Redesigning a minibinder against a Frankiaceae phosphopantetheine-binding protein

The starting design is a helical minibinder of 81 residues that lays its third and fourth helices against a phosphopantetheine-binding protein from Frankiaceae. All structures and outcomes here come from computation, not experiment.

Target: MTADDDQTSAVLTEINSLINEIVQKYGSPPVDVTMDTLFHSELELESIDLVTLGVMLAARYGDQVSMAEFLSDKDLADVIGLRVGQVVDYVVSRLDVATAVD

Starting design: SLSFEEAVEKIKDLLGKYDEKYYKEFKEIAEKHKKALEELFKRSPDKFKELIELLEKDPKIAKDVIWAFKFGVGLKELENN

The two are predicted to dock like this:
Amino acid sequence: MTADDDQTSAVLTEINSLINEIVQKYGSPPVDVTMDTLFHSELELESIDLVTLGVMLAARYGDQVSMAEFLSDKDLADVIGLRVGQVVDYVVSRLDVATAVD
Amino acid sequence: SLSFEEAVEKIKDLLGKYDEKYYKEFKEIAEKHKKALEELFKRSPDKFKELIELLEKDPKIAKDVIWAFKFGVGLKELENN
């Protein structure tokens, strides 16, 4: 287990917690996500829910984490197939940038 | 309770207060994809209300909101075909 694997695991755990905050608001049972979990077909999250998640992520990790920037190069097929692990990897990549810039 | 028409007008107003560009983008979405947007609202009216509250508190998320609606209507129209 490398340091990158530990950070990825920590971010996945946090994203799982944030996703559970979202689904509980709608009366859904808790979920246990993995890197392969699909936002749309498996979690049934809508694009509006990604805004909520983005706000939560920015609050947790800082404004260098932006769902709008993450999604800016993605088309409809990319978003339909979006996996939790892609967001985890994005967050991890922005944490590395934050340490490099400051 | 919040109606679809009220939600659309409130979102337009909040986006326009932040930047006229986002007002115009959302207006275009609501006009071009009205049926899809209305179906999204009817499925999840509480999500629209929460989004309005987030946008009131933090107008800088306007870009994220536009992005979410573009993808949401696109996904809904794909599902309807």

From binder helix 3, F48, L51 and L54 cover target I48, V51 and V55, while K47 and E50 form salt bridges to target D49 and K25. Helix 4 runs past target A68, L71, S47 and L76 to reach H40. Helix 2 adds a salt bridge from R43 to target E46. This is our first baseline.

When you put Y18A/S44N/D64F into the binder, predicted affinity rises sharply. In helix 4, D64 touched only target A68, hydrogen-bonding to its backbone. F64 trades that bond for a hydrophobic pocket of target L50, V51, M67, A68 and L71. Binder A18 and N44 make no stable contact, so filling the pocket is the likeliest cause, though it isn't tested alone. This mutant becomes the baseline.

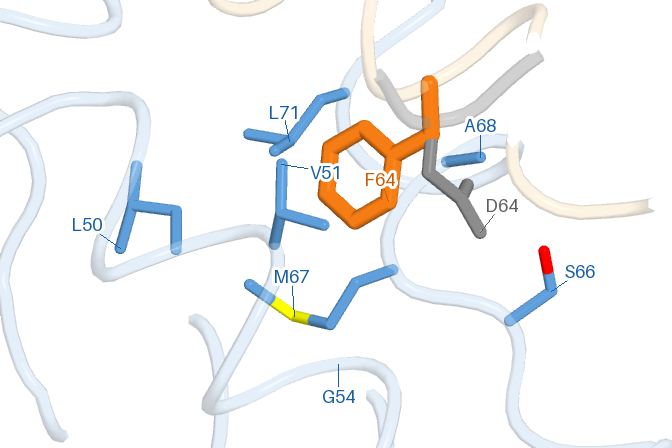
D64F beside target L50, V51, M67, A68 and L71, with the old side chain gray, the new one orange and target residues blue. The close-ups each come from a single predicted structure, whose polar contacts are dashed; only those that persist from model to model count as bonds in the text.

Swap in L75K and the design ends up a weaker predicted binder. This helix 4 leucine rests on target L76 and I80, whereas lysine meets target H40, probably leaving a nonpolar patch less well covered. L75 stays.

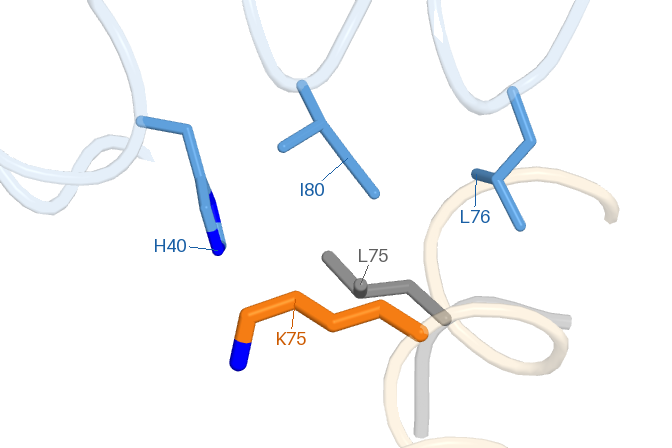
L75K with target H40, L76 and I80.

Consider L75G, which worsens modelled binding. Glycine only grazes target L76 and loses I80, and binder I61 parts from target V55. Lost packing and a more flexible helix could both contribute. The baseline is unchanged.

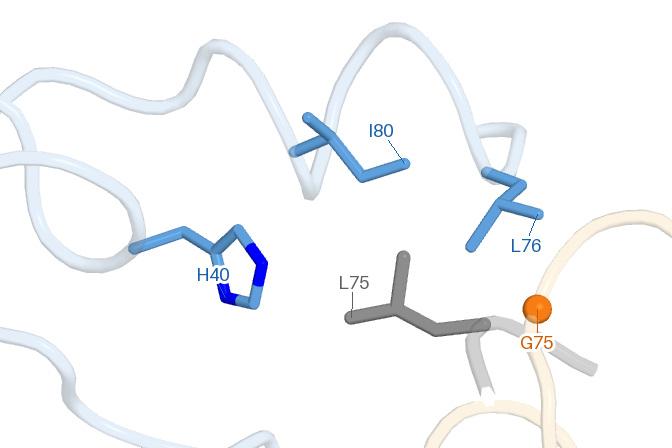
L75G with target H40, L76 and I80.

Carrying R43Y/L51F/G74D, the binder is predicted to bind far worse than the baseline. No reliable complex emerges, so there are no new contacts to read. The changes remove the arginine paired with target E46, enlarge a residue seated on target I48 and V51, and put a charge near target L76. Any could be responsible, and none is kept.

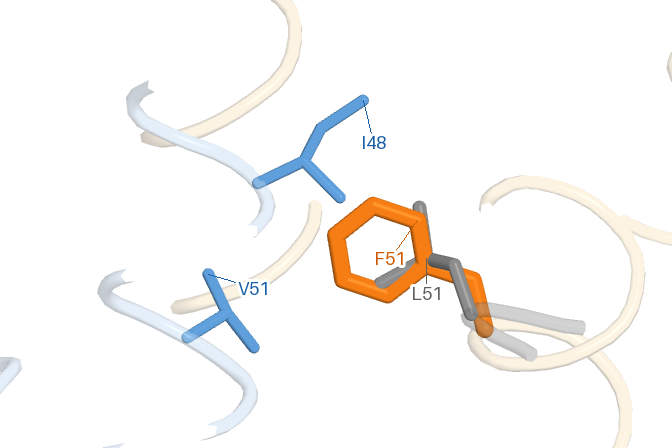
L51F with target I48 and V51.

For L75W, the direction of predicted binding is downward. Tryptophan keeps target L76 and I80 and adds H40, E46, S47 and V79, so the contacts don't explain the drop. The ring may simply be too bulky, and leucine remains.

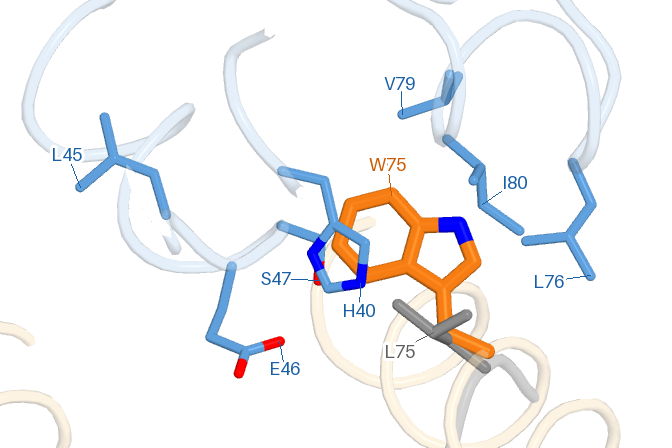
L75W among target H40, E46, S47, L76, V79 and I80.

When you introduce L54E/V65M/G74S, computed affinity falls. Binder L54 lay against target T52 and V55, but glutamate hardly reaches V55, which binder I61 also loses. Binder positions 65 and 74 stay marginal. I suspect the charge beside a nonpolar surface, though the changes aren't separated. All are dropped.

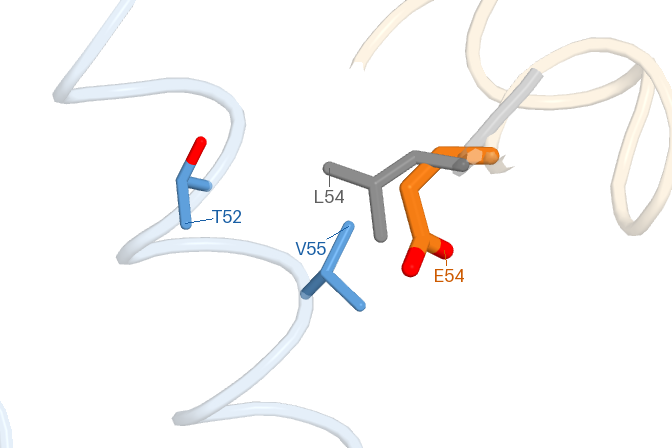
L54E with target T52 and V55.

Swap in E50V and you get a much stronger predicted binder. This helix 3 position gives up a salt bridge to target K25 and a hydrogen bond to target Y26, yet still leans on K25. Binder K47 gains a hydrogen bond to the backbone of target E44. Exposed polar pairs often barely repay the cost of shedding water, so valine against the lysine's aliphatic stem may be the better bargain. This is the new baseline.

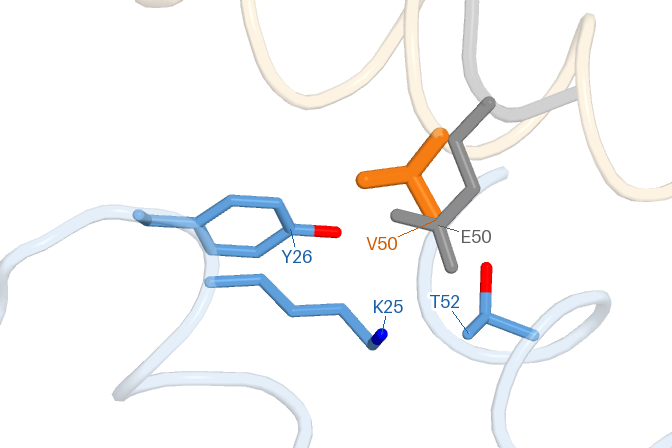
E50V with target K25, Y26 and T52.

Consider L40Y, which is expected to weaken binding. From helix 2, leucine only brushed target E46. Tyrosine lies against target E46 and I48 and hydrogen-bonds to S47 and the I48 backbone, but binder R43 loses its salt bridge to E46. The exchange apparently doesn't pay, and L40 is retained.

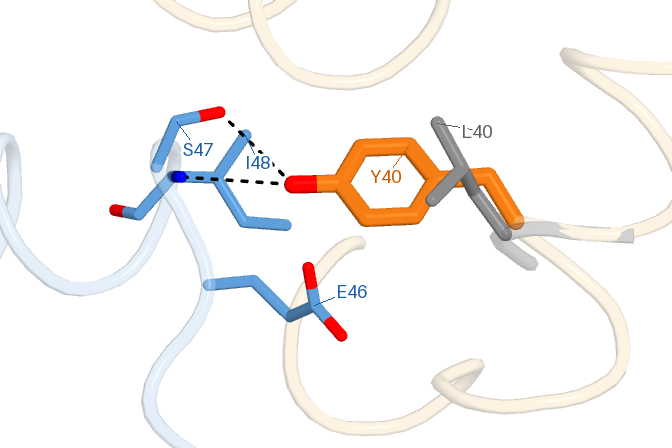
L40Y with target E46, S47 and I48.

Carrying D46M/K47V/W67L, the binder does far worse than the baseline in predicted binding. M46 settles on target Y26, but V47 loses the lysine's bonds to target D49 and E44. L67 keeps target L71 while losing S47 and V79, and binder A68 also lets go of S47. Both polar and packing losses plausibly matter, and the mutant is set aside.

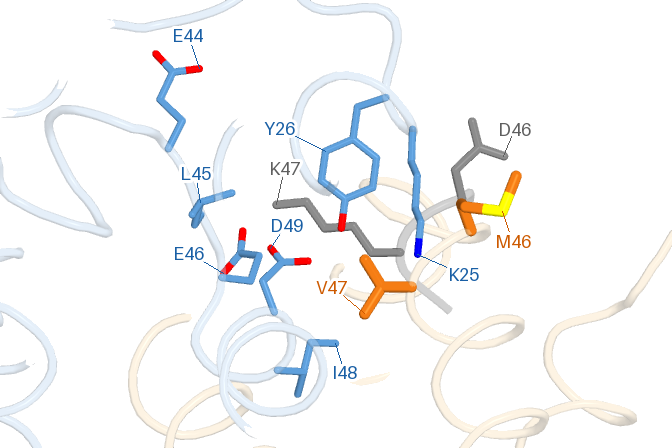
K47V and D46M with target K25, Y26, E44, I48 and D49.

With I61K/F64P/N80Q, predicted binding heads steeply downward. The mutant cannot be placed on the target with confidence. Binder I61 had covered target V55 and F64 had filled the hydrophobic pocket, while N80 made no lasting contact. Proline removes the ring and probably distorts helix 4, though the lysine may hurt too. The baseline stands.

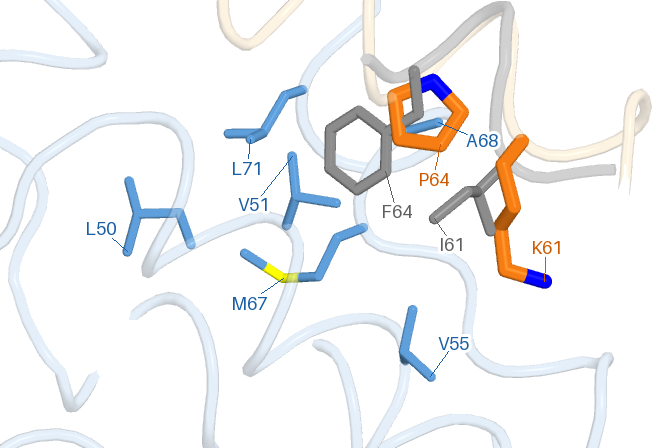
F64P and I61K with target L50, V51, V55, M67, A68 and L71.

When you put A68M into the binder, predicted affinity falls sharply. This helix 4 alanine sits against target S47 and I48, its backbone hydrogen-bonded to S47. Methionine reaches target V51 but loses that bond, and binder K47, V50 and W67 also shed contacts. A long side chain seems to push the partners out of register, so alanine stays.

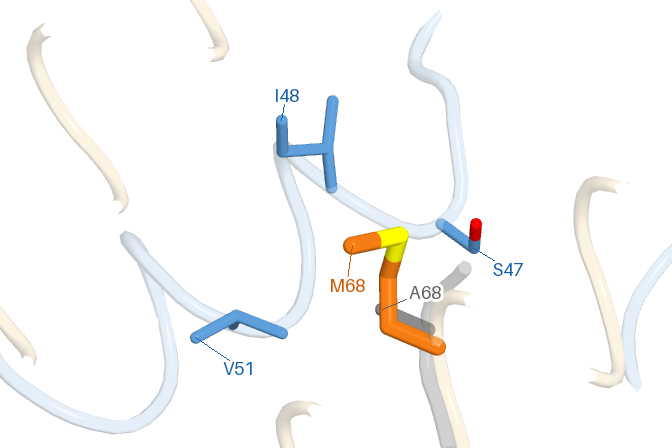
A68M with target S47, I48 and V51.

Swap in G74K and the design ends up a stronger binder in the model. Glycine offered the target no steady contact, whereas lysine lies against target L76, presumably through its methylenes. Hydrogen bonds also return from the binder's G72 backbone to target S47 and from binder E79 to target H40. Replacing glycine may steady helix 4 as well. The change joins the baseline.

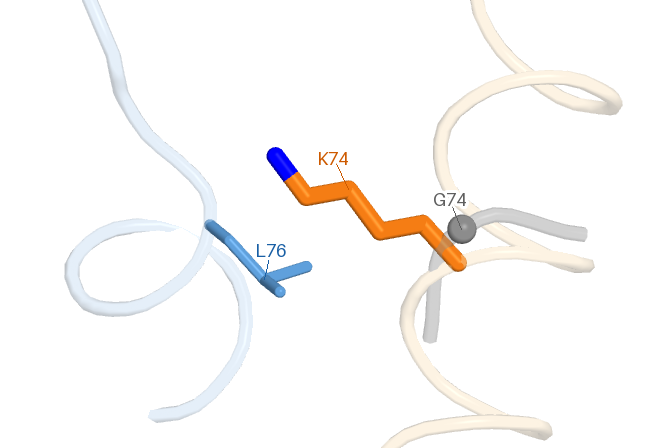
G74K with target L76.

Consider L40Y on this baseline, where it again worsens predicted binding. Leucine now rests on target E46. Tyrosine adds the same contacts with target S47 and I48 as before, but binder G72 loses its bond to S47, and binder N44 and F71 leave target Y26 and D75 respectively. The ring probably disturbs the surrounding fit, and it is not kept.

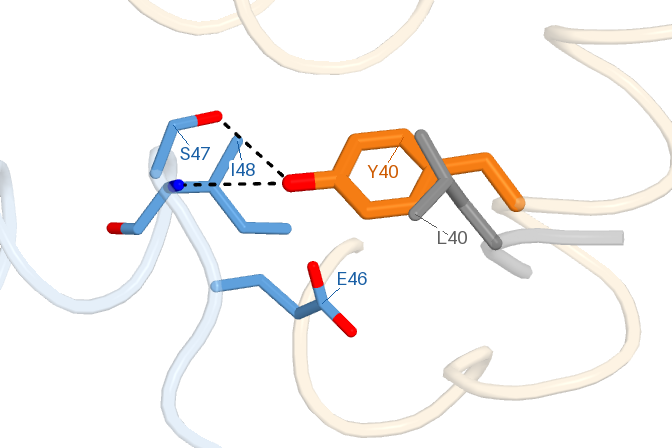
L40Y with target E46, S47 and I48.

Carrying W67V, the binder is expected to bind far worse than the baseline. Tryptophan spanned target S47, L71 and V79, while valine holds none of them. Binder A68 and G72 both lose their backbone bonds to S47, suggesting that the ring also seats this stretch of helix 4. W67 stays.

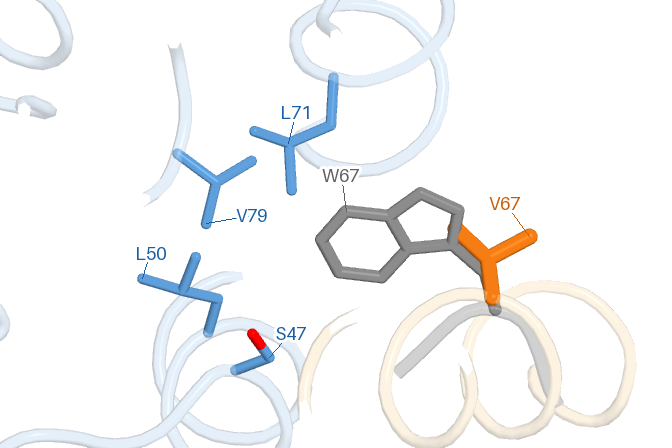
W67V with target S47, L50, L71 and V79.

For A68Q, computed binding moves downward. Glutamine keeps the backbone bond to target S47, adds hydrogen bonds to S47 and the I48 backbone, and reaches V51. However, binder W67 loses target S47 and binder F69 loses target I48. As with methionine, crowding is plausible, perhaps softened here by the extra bonds. The baseline keeps alanine.

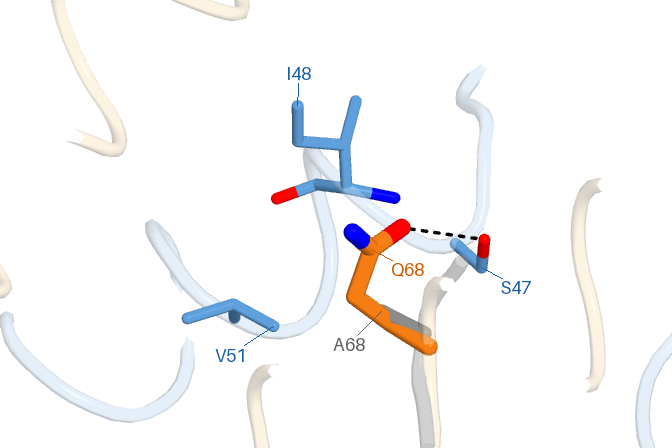
A68Q with target S47, I48 and V51.

When you introduce K47Y/V65G/G72T, predicted affinity drops a long way. Y47 abandons target Y26, E44 and D49 for E46, S47 and I48. T72 still hydrogen-bonds to target S47, though no longer through its backbone, and G65 loses a glancing touch on target V51. Binder F48 and L51 also come away from target I48 and V51 respectively. The binder appears to shift, with no single change provably at fault, and the mutant is discarded.

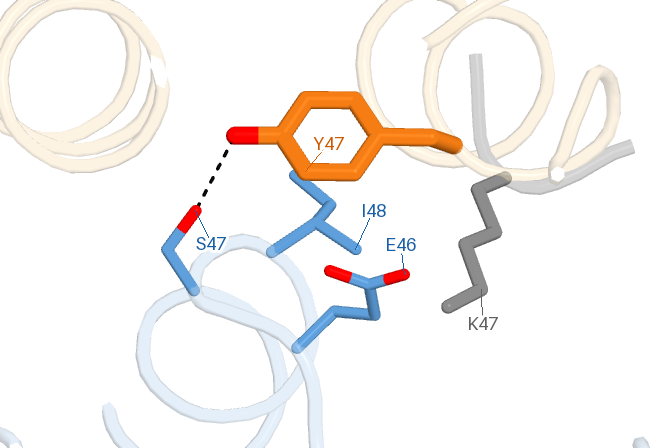
K47Y with target E46, S47 and I48, the old binder overlaid on the new pose.

The best design carries Y18A/S44N/E50V/D64F/G74K and is predicted to bind far better than the start.

Final design: SLSFEEAVEKIKDLLGKADEKYYKEFKEIAEKHKKALEELFKRNPDKFKVLIELLEKDPKIAKFVIWAFKFGVKLKELENN

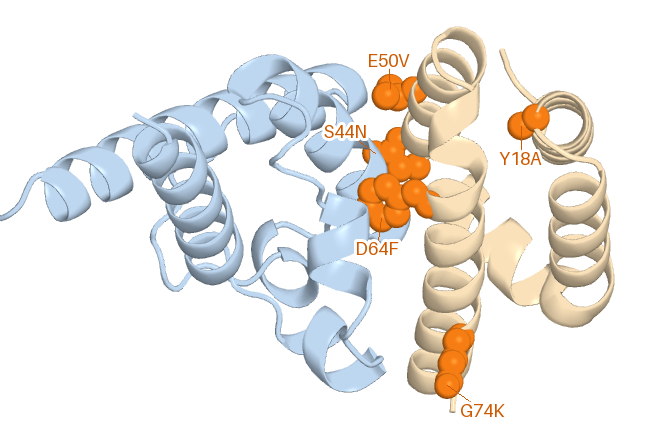
The final complex, with the target pale blue, the binder pale orange and side chains that differ from the start as orange spheres.

Against this target, the predictions favor a mostly hydrophobic face on binder helices 3 and 4. Large aromatics appear to anchor it, with F64 in the pocket around target M67 and W67 across target S47, L71 and V79. Moderate aliphatic side chains suit binder positions 50 and 75, and probably 51, 54 and 61. Lysine suits position 74, beside target L76, and probably 47, opposite target D49, although 47 was only changed in combination.

Near target S47, the predictions favor a close backbone approach, with a small residue at binder position 68 and perhaps 72. They disfavor extra bulk at binder positions 40, 68 and 75 even when it adds contacts, as well as shrinking W67, putting glycine or lysine at 75, and probably placing proline in helix 4.